# Nanobody contacts on a SpoIIIAH-like protein

A phenylalanine, the only one in the chain shown, sat near the C-terminus of the target, a SpoIIIAH-like family protein from Calditerricola satsumensis. The binder was a 124-residue nanobody, numbered sequentially rather than by an antibody convention. All structures and binding changes were computed from predicted interfaces, and none was measured.

Target sequence: MREEMRARQHEELLDVLASAEASAEAVAEAKKKLDALEDAASAEMQLEELIKAEGYADAVVMQQNGRVNVVVKAAELKPDQVLAIIHLVSNHLNISGRDVTVSFKP

Starting nanobody: QVQLQESGGGLVQAGGSLRLSCAASEHISSILSAGWFRQAPGKEREFVAAIGLVDGDTYYADSVKGRFTISRDNAKRTQYLQMSSLKPEDTAVYYCAASRAYTLSDSDKYYDYWGQGTQVTVSS

Predicted starting complex, target first:
């Protein structure tokens, strides 16, 4: 799901970089987007590990359209757990907690 | 299946006020967010307001900001939309919504439970 969407974006950008017909400007833009995509994936993996370190069996963090979706493997989340996850994510990414959505799945 | 039930809709003169209420047919565990949406005839359903039940933080559509107030009575498990300074443009079917996710998003995809809607008609 996340991997499939990212793989498609990644492949499209690599196709631009490999194109003999692409302009220098198109190549530079594609490289910039590729670097950002890799930075986002790295930050998500770091956050997933930090959340799991709080005692959760699994976590998925996905950045999309200026928002961050967090899904935690748990039967339920209590209010203080939700706020802790929001603060951890918002501080790590330097974004507003308002832009963080937190859900859970058993 | 749990269902939400709106009440308090009706006909009101422009400039007037209404208070919508929303309660669940049965207890829903792990609700973290509540919201209100509306749909006018011939239009797509649009976001009105959301409240995070963990912290009480709120978010409003620009068209209603300053005129509408969303709130929640956790003891009664009831959410409210206080509407004031009503305009004919506010005429719509109003839907309450609830989510097991903490979200203040204006996207209806984040809401798990929905009511059947209540009609609000604002006459000029």
């Amino acid at each position: 799901m996340r991997e499939e969407m990212r793989a498609r974006q990644h492949e499209e950008l690599l196709d631009v970089l490999a194109s003999a017909e692409a302009s220098a400007e198109a190549v530079a833009e594609a490289k910039k987007k590729l670097d950002a995509l890799e930075d986002a994936a790295s930050a998500e993996m770091q956050l997933e590990e930090l959340i799991k370190a709080e005692g959760y069996a699994d976590a998925v963090v996905m950045q999309q359209n200026g928002r961050v979706n967090v899904v935690v493997k748990a039967a339920e989340l209590k209010p203080d757990q939700v706020l802790a996850i929001i603060h951890l994510v918002s501080n790590h990414l330097n974004i507003s907690g308002r832009d963080v959505t937190v859900s859970f799945k058993p | 299946q749990v269902q939400l039930q709106e009440s308090g809709g009706g006909l009101v003169q422009a400039g007037g006020s209404l208070r919508l209420s929303c309660a669940a047919s049965e207890h829903i565990s792990s609700i973290l967010s509540a919201g209100w949406f509306r749909q006018a005839p011939g239009k797509e359903r649009e976001f009105v307001a959301a409240i995070g039940l963990v912290d009480g933080d709120t978010y409003y559509a620009d068209s209603v900001k300053g005129r509408f107030t969303i709130s929640r009575d956790n003891a009664k498990r009831t959410q409210y939309l206080q509407m004031s300074s009503l305009k004919p443009e506010d005429t719509a079917v109003y839907y309450c919504a609830a989510s097991r996710a903490y979200t203040l998003s204006d996207s209806d995809k984040y809401y798990d439970y929905w009511g059947q809607g209540t009609q609000v008609t604002v006459s000029s």

Each variant was made from, and compared with, the best design so far, called the incumbent. Swapped residues always belong to the binder.

## The CDR3 loop

The starting design could not be placed reliably on the target, so its residues had no assignable contacts. The first variant put glutamate in place of Tyr102 and arginine in place of Asp106, both in CDR3. Its predicted binding outlook was negative. Its placement was also uncertain, leaving no contacts to explain the decline.

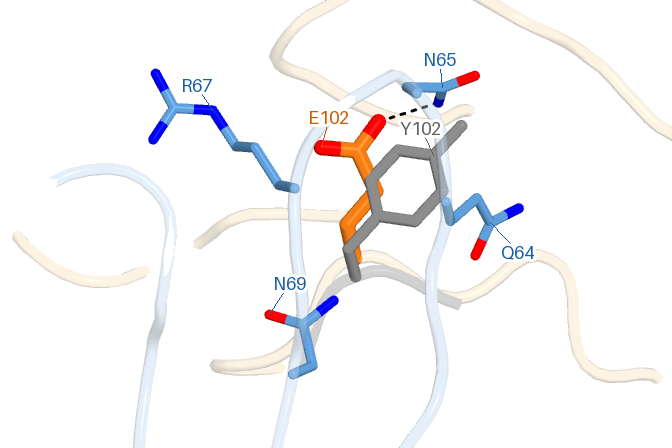
Glutamate in place of Tyr102 near target Gln64, Asn65, Arg67 and Asn69, with the old binder laid onto the new pose (old side chain gray, new orange, target residues blue). Here and below, any dashes link polar atoms that lie close in one sampled model; the description keeps to bonds found in a majority of the models.

Aspartate in place of Tyr102, with glycine in place of Thr103, yielded a binder predicted to grip less firmly than the incumbent. Again no dependable interface emerged, and neither swap could be singled out.

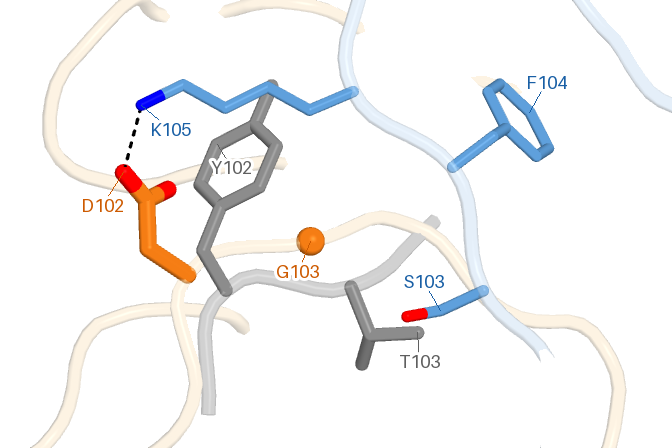
Aspartate and glycine in place of Tyr102 and Thr103 near target Ser103, Phe104 and Lys105, with the old binder laid onto the new pose.

With arginine in place of Tyr110, later in the same loop, predicted binding went down. An aromatic ring had given way to a flexible cation, but without a settled pose the cause remained unknown.

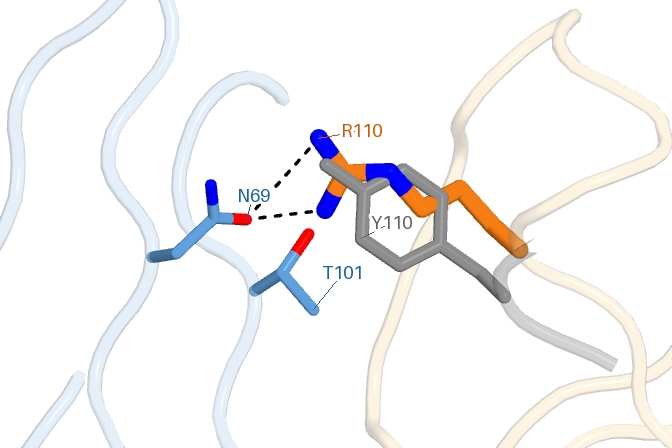
Arginine in place of Tyr110, with target Asn69 and Thr101.

## CDR1, CDR2 and the target helix

The next variant carried alanine in place of Val54 and glutamate in place of Asp57, both in CDR2. It was predicted to engage the target far more tightly and became the incumbent. A defined pose appeared, with Ala54 against Pro79, Val82 and Leu83 of a target helix, while Glu57 made no consistent contact. A small methyl group may have let the loop settle closer to this nonpolar patch, although the swaps were not tested separately.

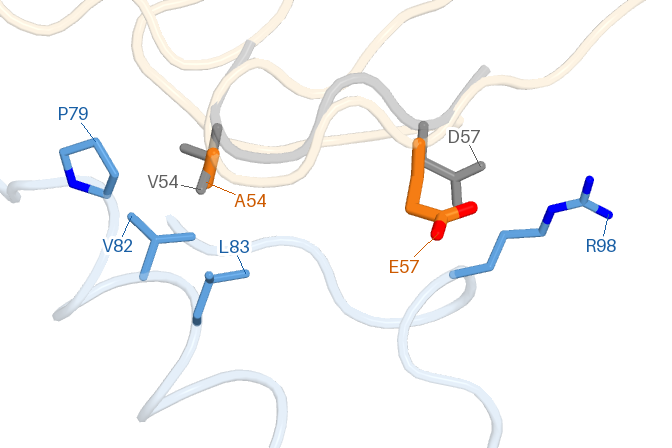
Alanine and glutamate in place of Val54 and Asp57, with target Pro79, Val82, Leu83 and Arg98.

Asparagine was then placed at both Ser30 and Asp55. In CDR1, Ser30 had hydrogen-bonded to target Glu76 and touched Phe104, while Asp55 had rested on target Leu83. The pair was a predicted improvement and was carried forward. Asn30 lay against Glu76 and Phe104 without the hydrogen bond, and Asn55 kept the Leu83 contact. Removing a charge beside a leucine plausibly helped, but the credit belonged to the pair.

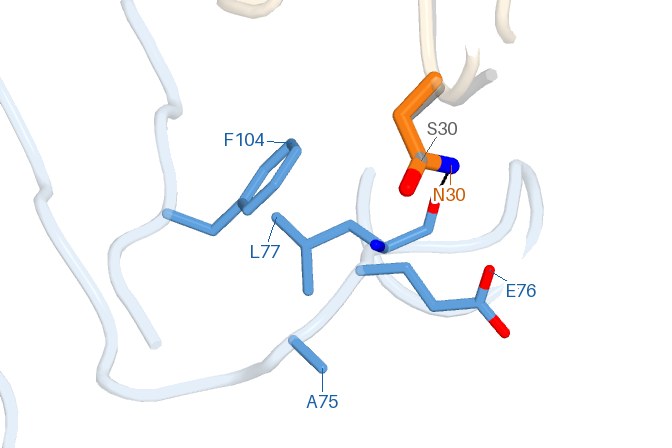
Asparagine in place of Ser30, with target Ala75, Glu76, Leu77 and Phe104.

For serine in place of Asn55, the residue resting on target Leu83, the computed outlook was unfavorable. Ser55 only grazed the leucine, suggesting that it was too short to cover that surface.

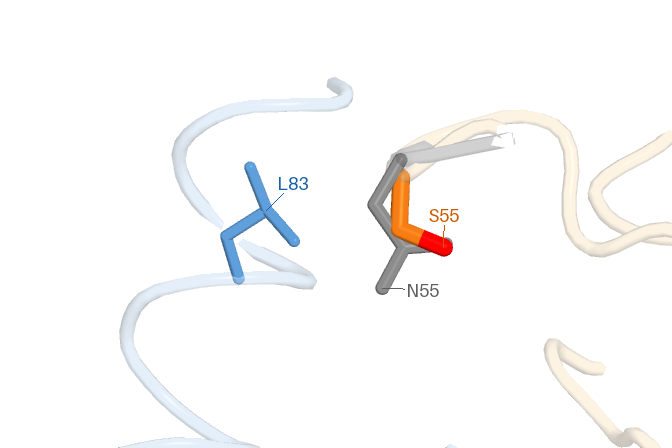
Serine in place of Asn55, with target Leu83.

## The target strand and Phe104

One variant combined tyrosine in place of Arg100 with threonine in place of Tyr110. Arg100 had lain against target Phe104, and Tyr110 had touched target Thr101 and hydrogen-bonded to Asn69. The resulting binder was expected to grip far less firmly. Its pose became uncertain, possibly because two contact points along the target strand were disturbed at once.

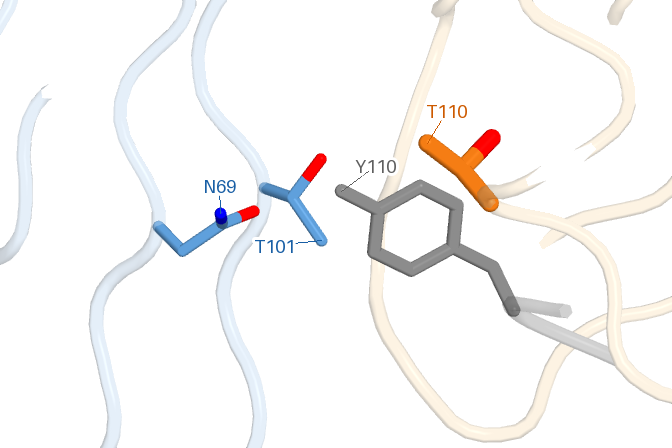
Threonine in place of Tyr110, with target Asn69 and Thr101.

Proline was tried in place of Tyr102, which had pressed against Val82 and Ile86 of the target helix while its backbone hydrogen-bonded to that of target Val102. Predicted binding fell sharply, and no reliable pose remained. Proline lacks both the aromatic ring and a backbone NH, and it restricts the chain, so it could have disrupted either interaction.

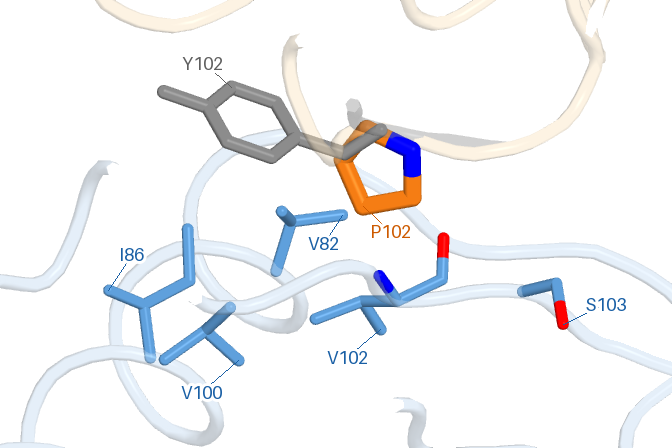
Proline in place of Tyr102, laid onto the earlier pose, with target Val82, Ile86, Val100, Val102 and Ser103.

Arginine went in place of Asn30, which had contacted target Glu76 and Phe104. This binder engaged the target less tightly in the prediction. Arg30 kept Phe104 but lost Glu76, forming no salt bridge despite the opposite charges. The site seemed better suited to a shorter polar side chain.

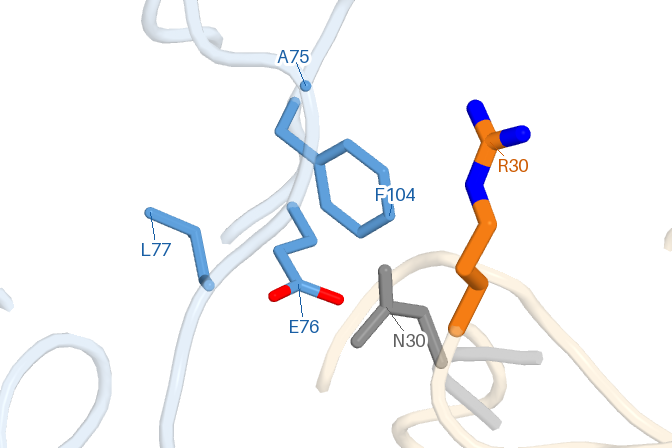
Arginine in place of Asn30, with target Ala75, Glu76, Leu77 and Phe104.

## The target arginines and the adjoining strand

Valine in place of Tyr59 in CDR2 was paired with leucine in place of Ser105 in CDR3. Tyr59 had leaned on target Arg98, and Ser105 had just brushed target Arg67. The prediction was essentially unchanged, and the incumbent stayed. Leu105 made fuller contact with Arg67, and binder Glu57 gained a salt bridge to Arg98. However, Val59 scarcely reached Arg98, and binder Tyr110 lost its hydrogen bond to target Asn69, so gains and losses may have cancelled.

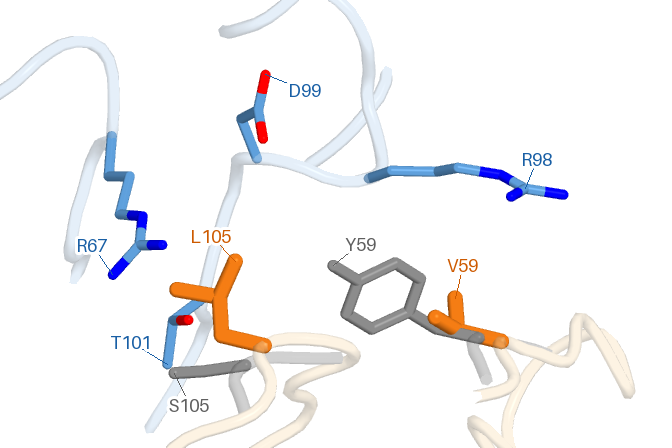
Leucine and valine in place of Ser105 and Tyr59, with target Arg67, Arg98, Asp99 and Thr101.

Serine in place of Tyr102 altered the residue that bridged target Val82 and Ile86 and paired with the Val102 backbone. The predicted outlook was strongly negative, and the binder could no longer be placed with confidence. Serine can make the same backbone hydrogen bonds as tyrosine, so this result and that for proline together implicated the loss of the ring's packing.

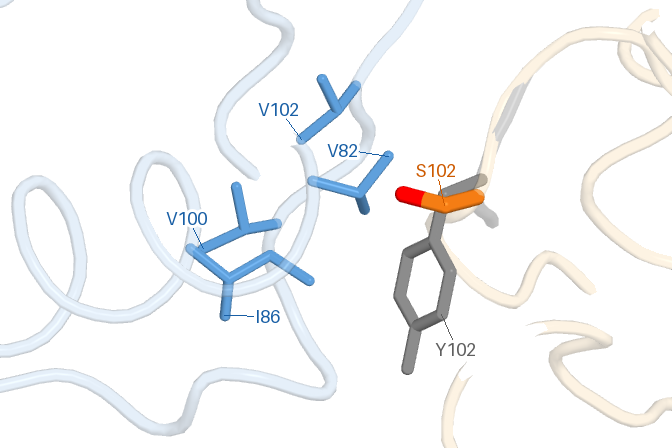
Serine in place of Tyr102, laid onto the earlier pose, with target Val82, Ile86, Val100 and Val102.

Aspartate in place of Ser105, whose contact with target Arg67 had been marginal, gave a binder predicted to grip more firmly. It became the incumbent. Asp105 sat against Arg67 and formed a salt bridge with it. Leucine had also reached this arginine without a net gain, albeit alongside another swap, so the complementary charge was the likely advantage.

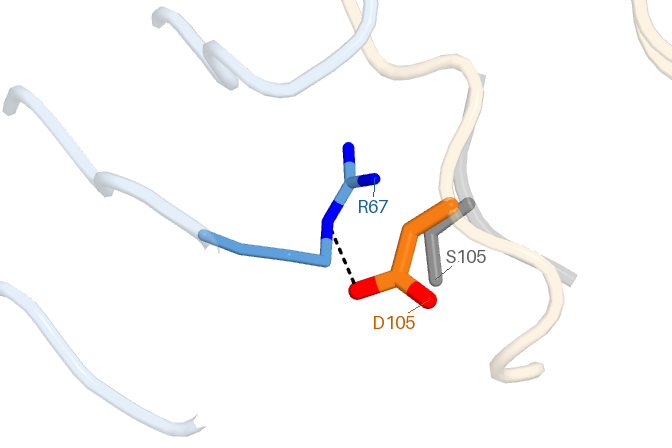
Aspartate in place of Ser105, with target Arg67.

Threonine in place of Tyr110 was next tested alone. In this incumbent the tyrosine touched target Thr101 but showed no hydrogen bond to Asn69. Computed binding went down. Thr110 kept no lasting contact, probably because it lacked the reach of the ring. The loss was milder than when Arg100 had also been replaced, suggesting that the arginine swap had added to the earlier decline.

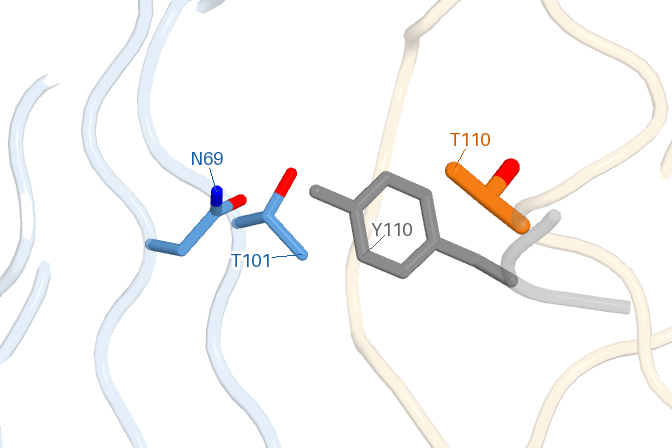
Threonine in place of Tyr110, with target Asn69 and Thr101.

## The CDR3 face and neighboring CDR2

Phenylalanine in place of Arg100 was combined with methionine in place of Thr103. Arg100 had contacted target Phe104, and Thr103 had both touched and hydrogen-bonded to target Thr101. Modelled engagement was far weaker, with no trustworthy pose. An aromatic ring could not reproduce a possible cation–π contact with Phe104, and methionine had no hydroxyl to offer Thr101. Either swap might have been responsible.

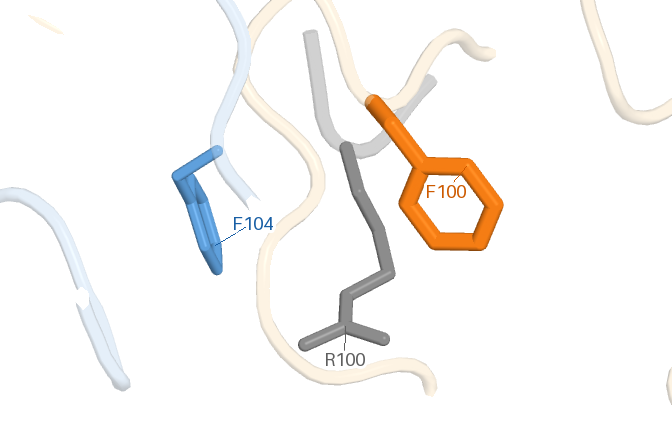
Phenylalanine in place of Arg100, with target Phe104.

Serine in place of Tyr102 was then joined by tyrosine in place of Leu104. The old residues had contacted target Val82, Ile86 and Val102, and target Arg98, respectively. This was a large predicted regression, and the pose was again unresolved. The serine had caused a large loss by itself, so the variant showed only that Tyr104 did not compensate.

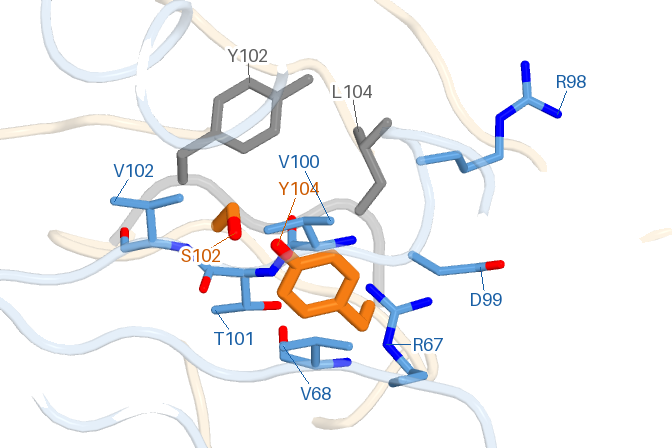
Serine and tyrosine in place of Tyr102 and Leu104, laid onto the earlier pose, with target Arg67, Val68 and Arg98 through Val102.

Another variant had valine in place of Asn55, which touched target Leu83, and methionine in place of Leu104, which touched target Arg98. Its computed outlook was strongly negative. Val55 still met Leu83, whereas Met104 only skimmed target Arg67 and Arg98. Looser packing at position 104 may have contributed, but the contacts did not fully explain so large a drop.

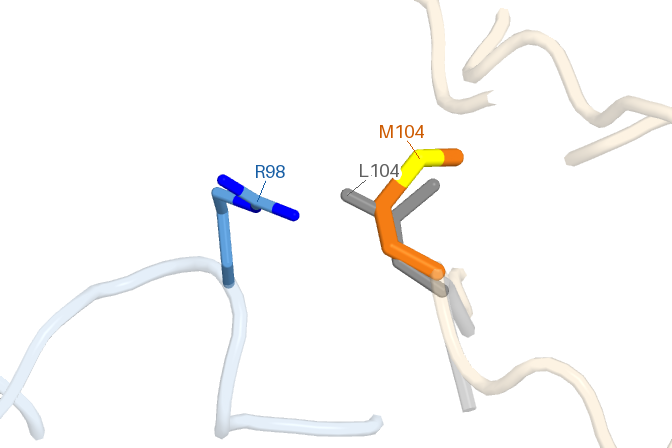
Methionine in place of Leu104, with target Arg98.

Threonine in place of Ala101, which lay against target Ser103, produced a binder expected to grip about as firmly as the incumbent, and it was not adopted. The threonine kept the same contact, and its hydroxyl apparently found no partner.

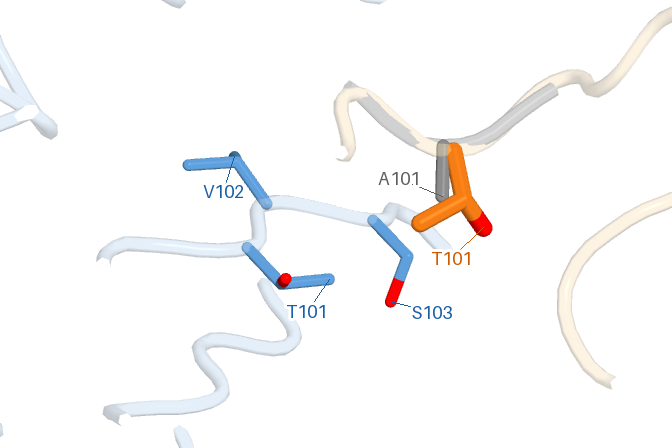
Threonine in place of Ala101, with target Thr101, Val102 and Ser103.

Tryptophan was put in place of Tyr59, which in this incumbent only brushed target Arg98. Predicted binding stayed about level, and the incumbent was retained. The larger ring made fuller contact with Arg98, suggesting that extra packing here counted for little.

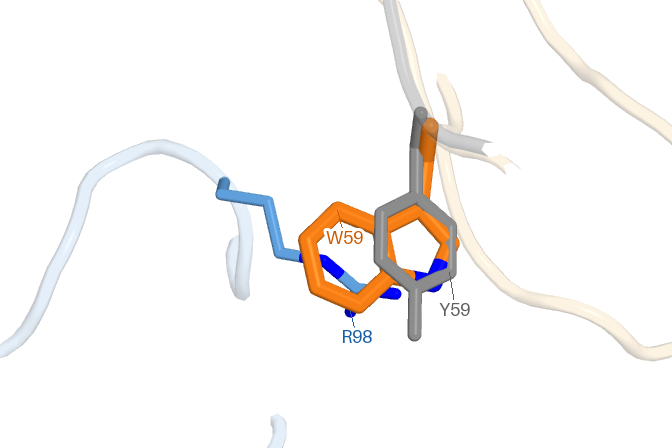
Tryptophan in place of Tyr59, with target Arg98.

## What the target wanted from a binder

The best design carried Asn30, Ala54, Asn55, Glu57 and Asp105. It was predicted to bind far better than the start, with moderate confidence in its interface.

Final nanobody: QVQLQESGGGLVQAGGSLRLSCAASEHISNILSAGWFRQAPGKEREFVAAIGLANGETYYADSVKGRFTISRDNAKRTQYLQMSSLKPEDTAVYYCAASRAYTLDDSDKYYDYWGQGTQVTVSS

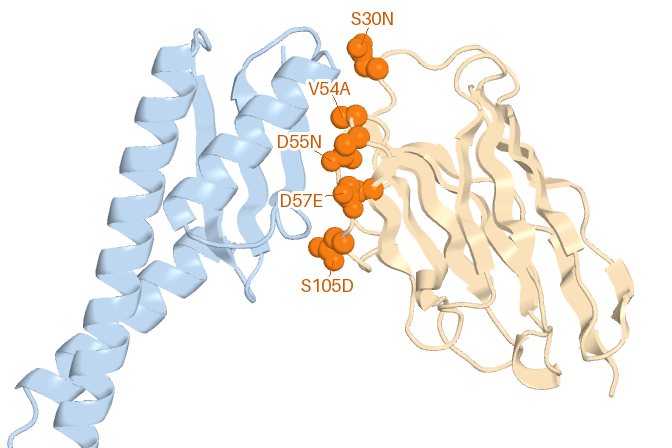
The final complex, with the target pale blue, the binder pale orange and the side chains that differ from the start as orange spheres.

The predictions favored a CDR3 lying along the target strand, with the ring of binder Tyr102 against target Val82 and Ile86 and its backbone paired with Val102. They also favored an acidic side chain at binder position 105, facing target Arg67, and a large ring at position 110, reaching target Thr101. Binder Arg100, Thr103 and Leu104, which met target Phe104, Thr101 and Arg98 respectively, appeared worth keeping, though each was swapped only in combination.

On the target helix, the favored arrangement was a small nonpolar residue at binder position 54 and a neutral amide at 55. In CDR1, a compact polar residue at 30 suited target Glu76 and Phe104, while the unvaried binder Leu32 touched target Val82 and Phe104. Binder positions 59 and 101 tolerated the swaps tried without benefit, and the like-charge approach of binder Lys109 to target Arg2 went untested.

The predictions argued against arginine at binder position 30, shorter side chains at 55 or 110 and, most strongly, giving up the aromatic ring at 102.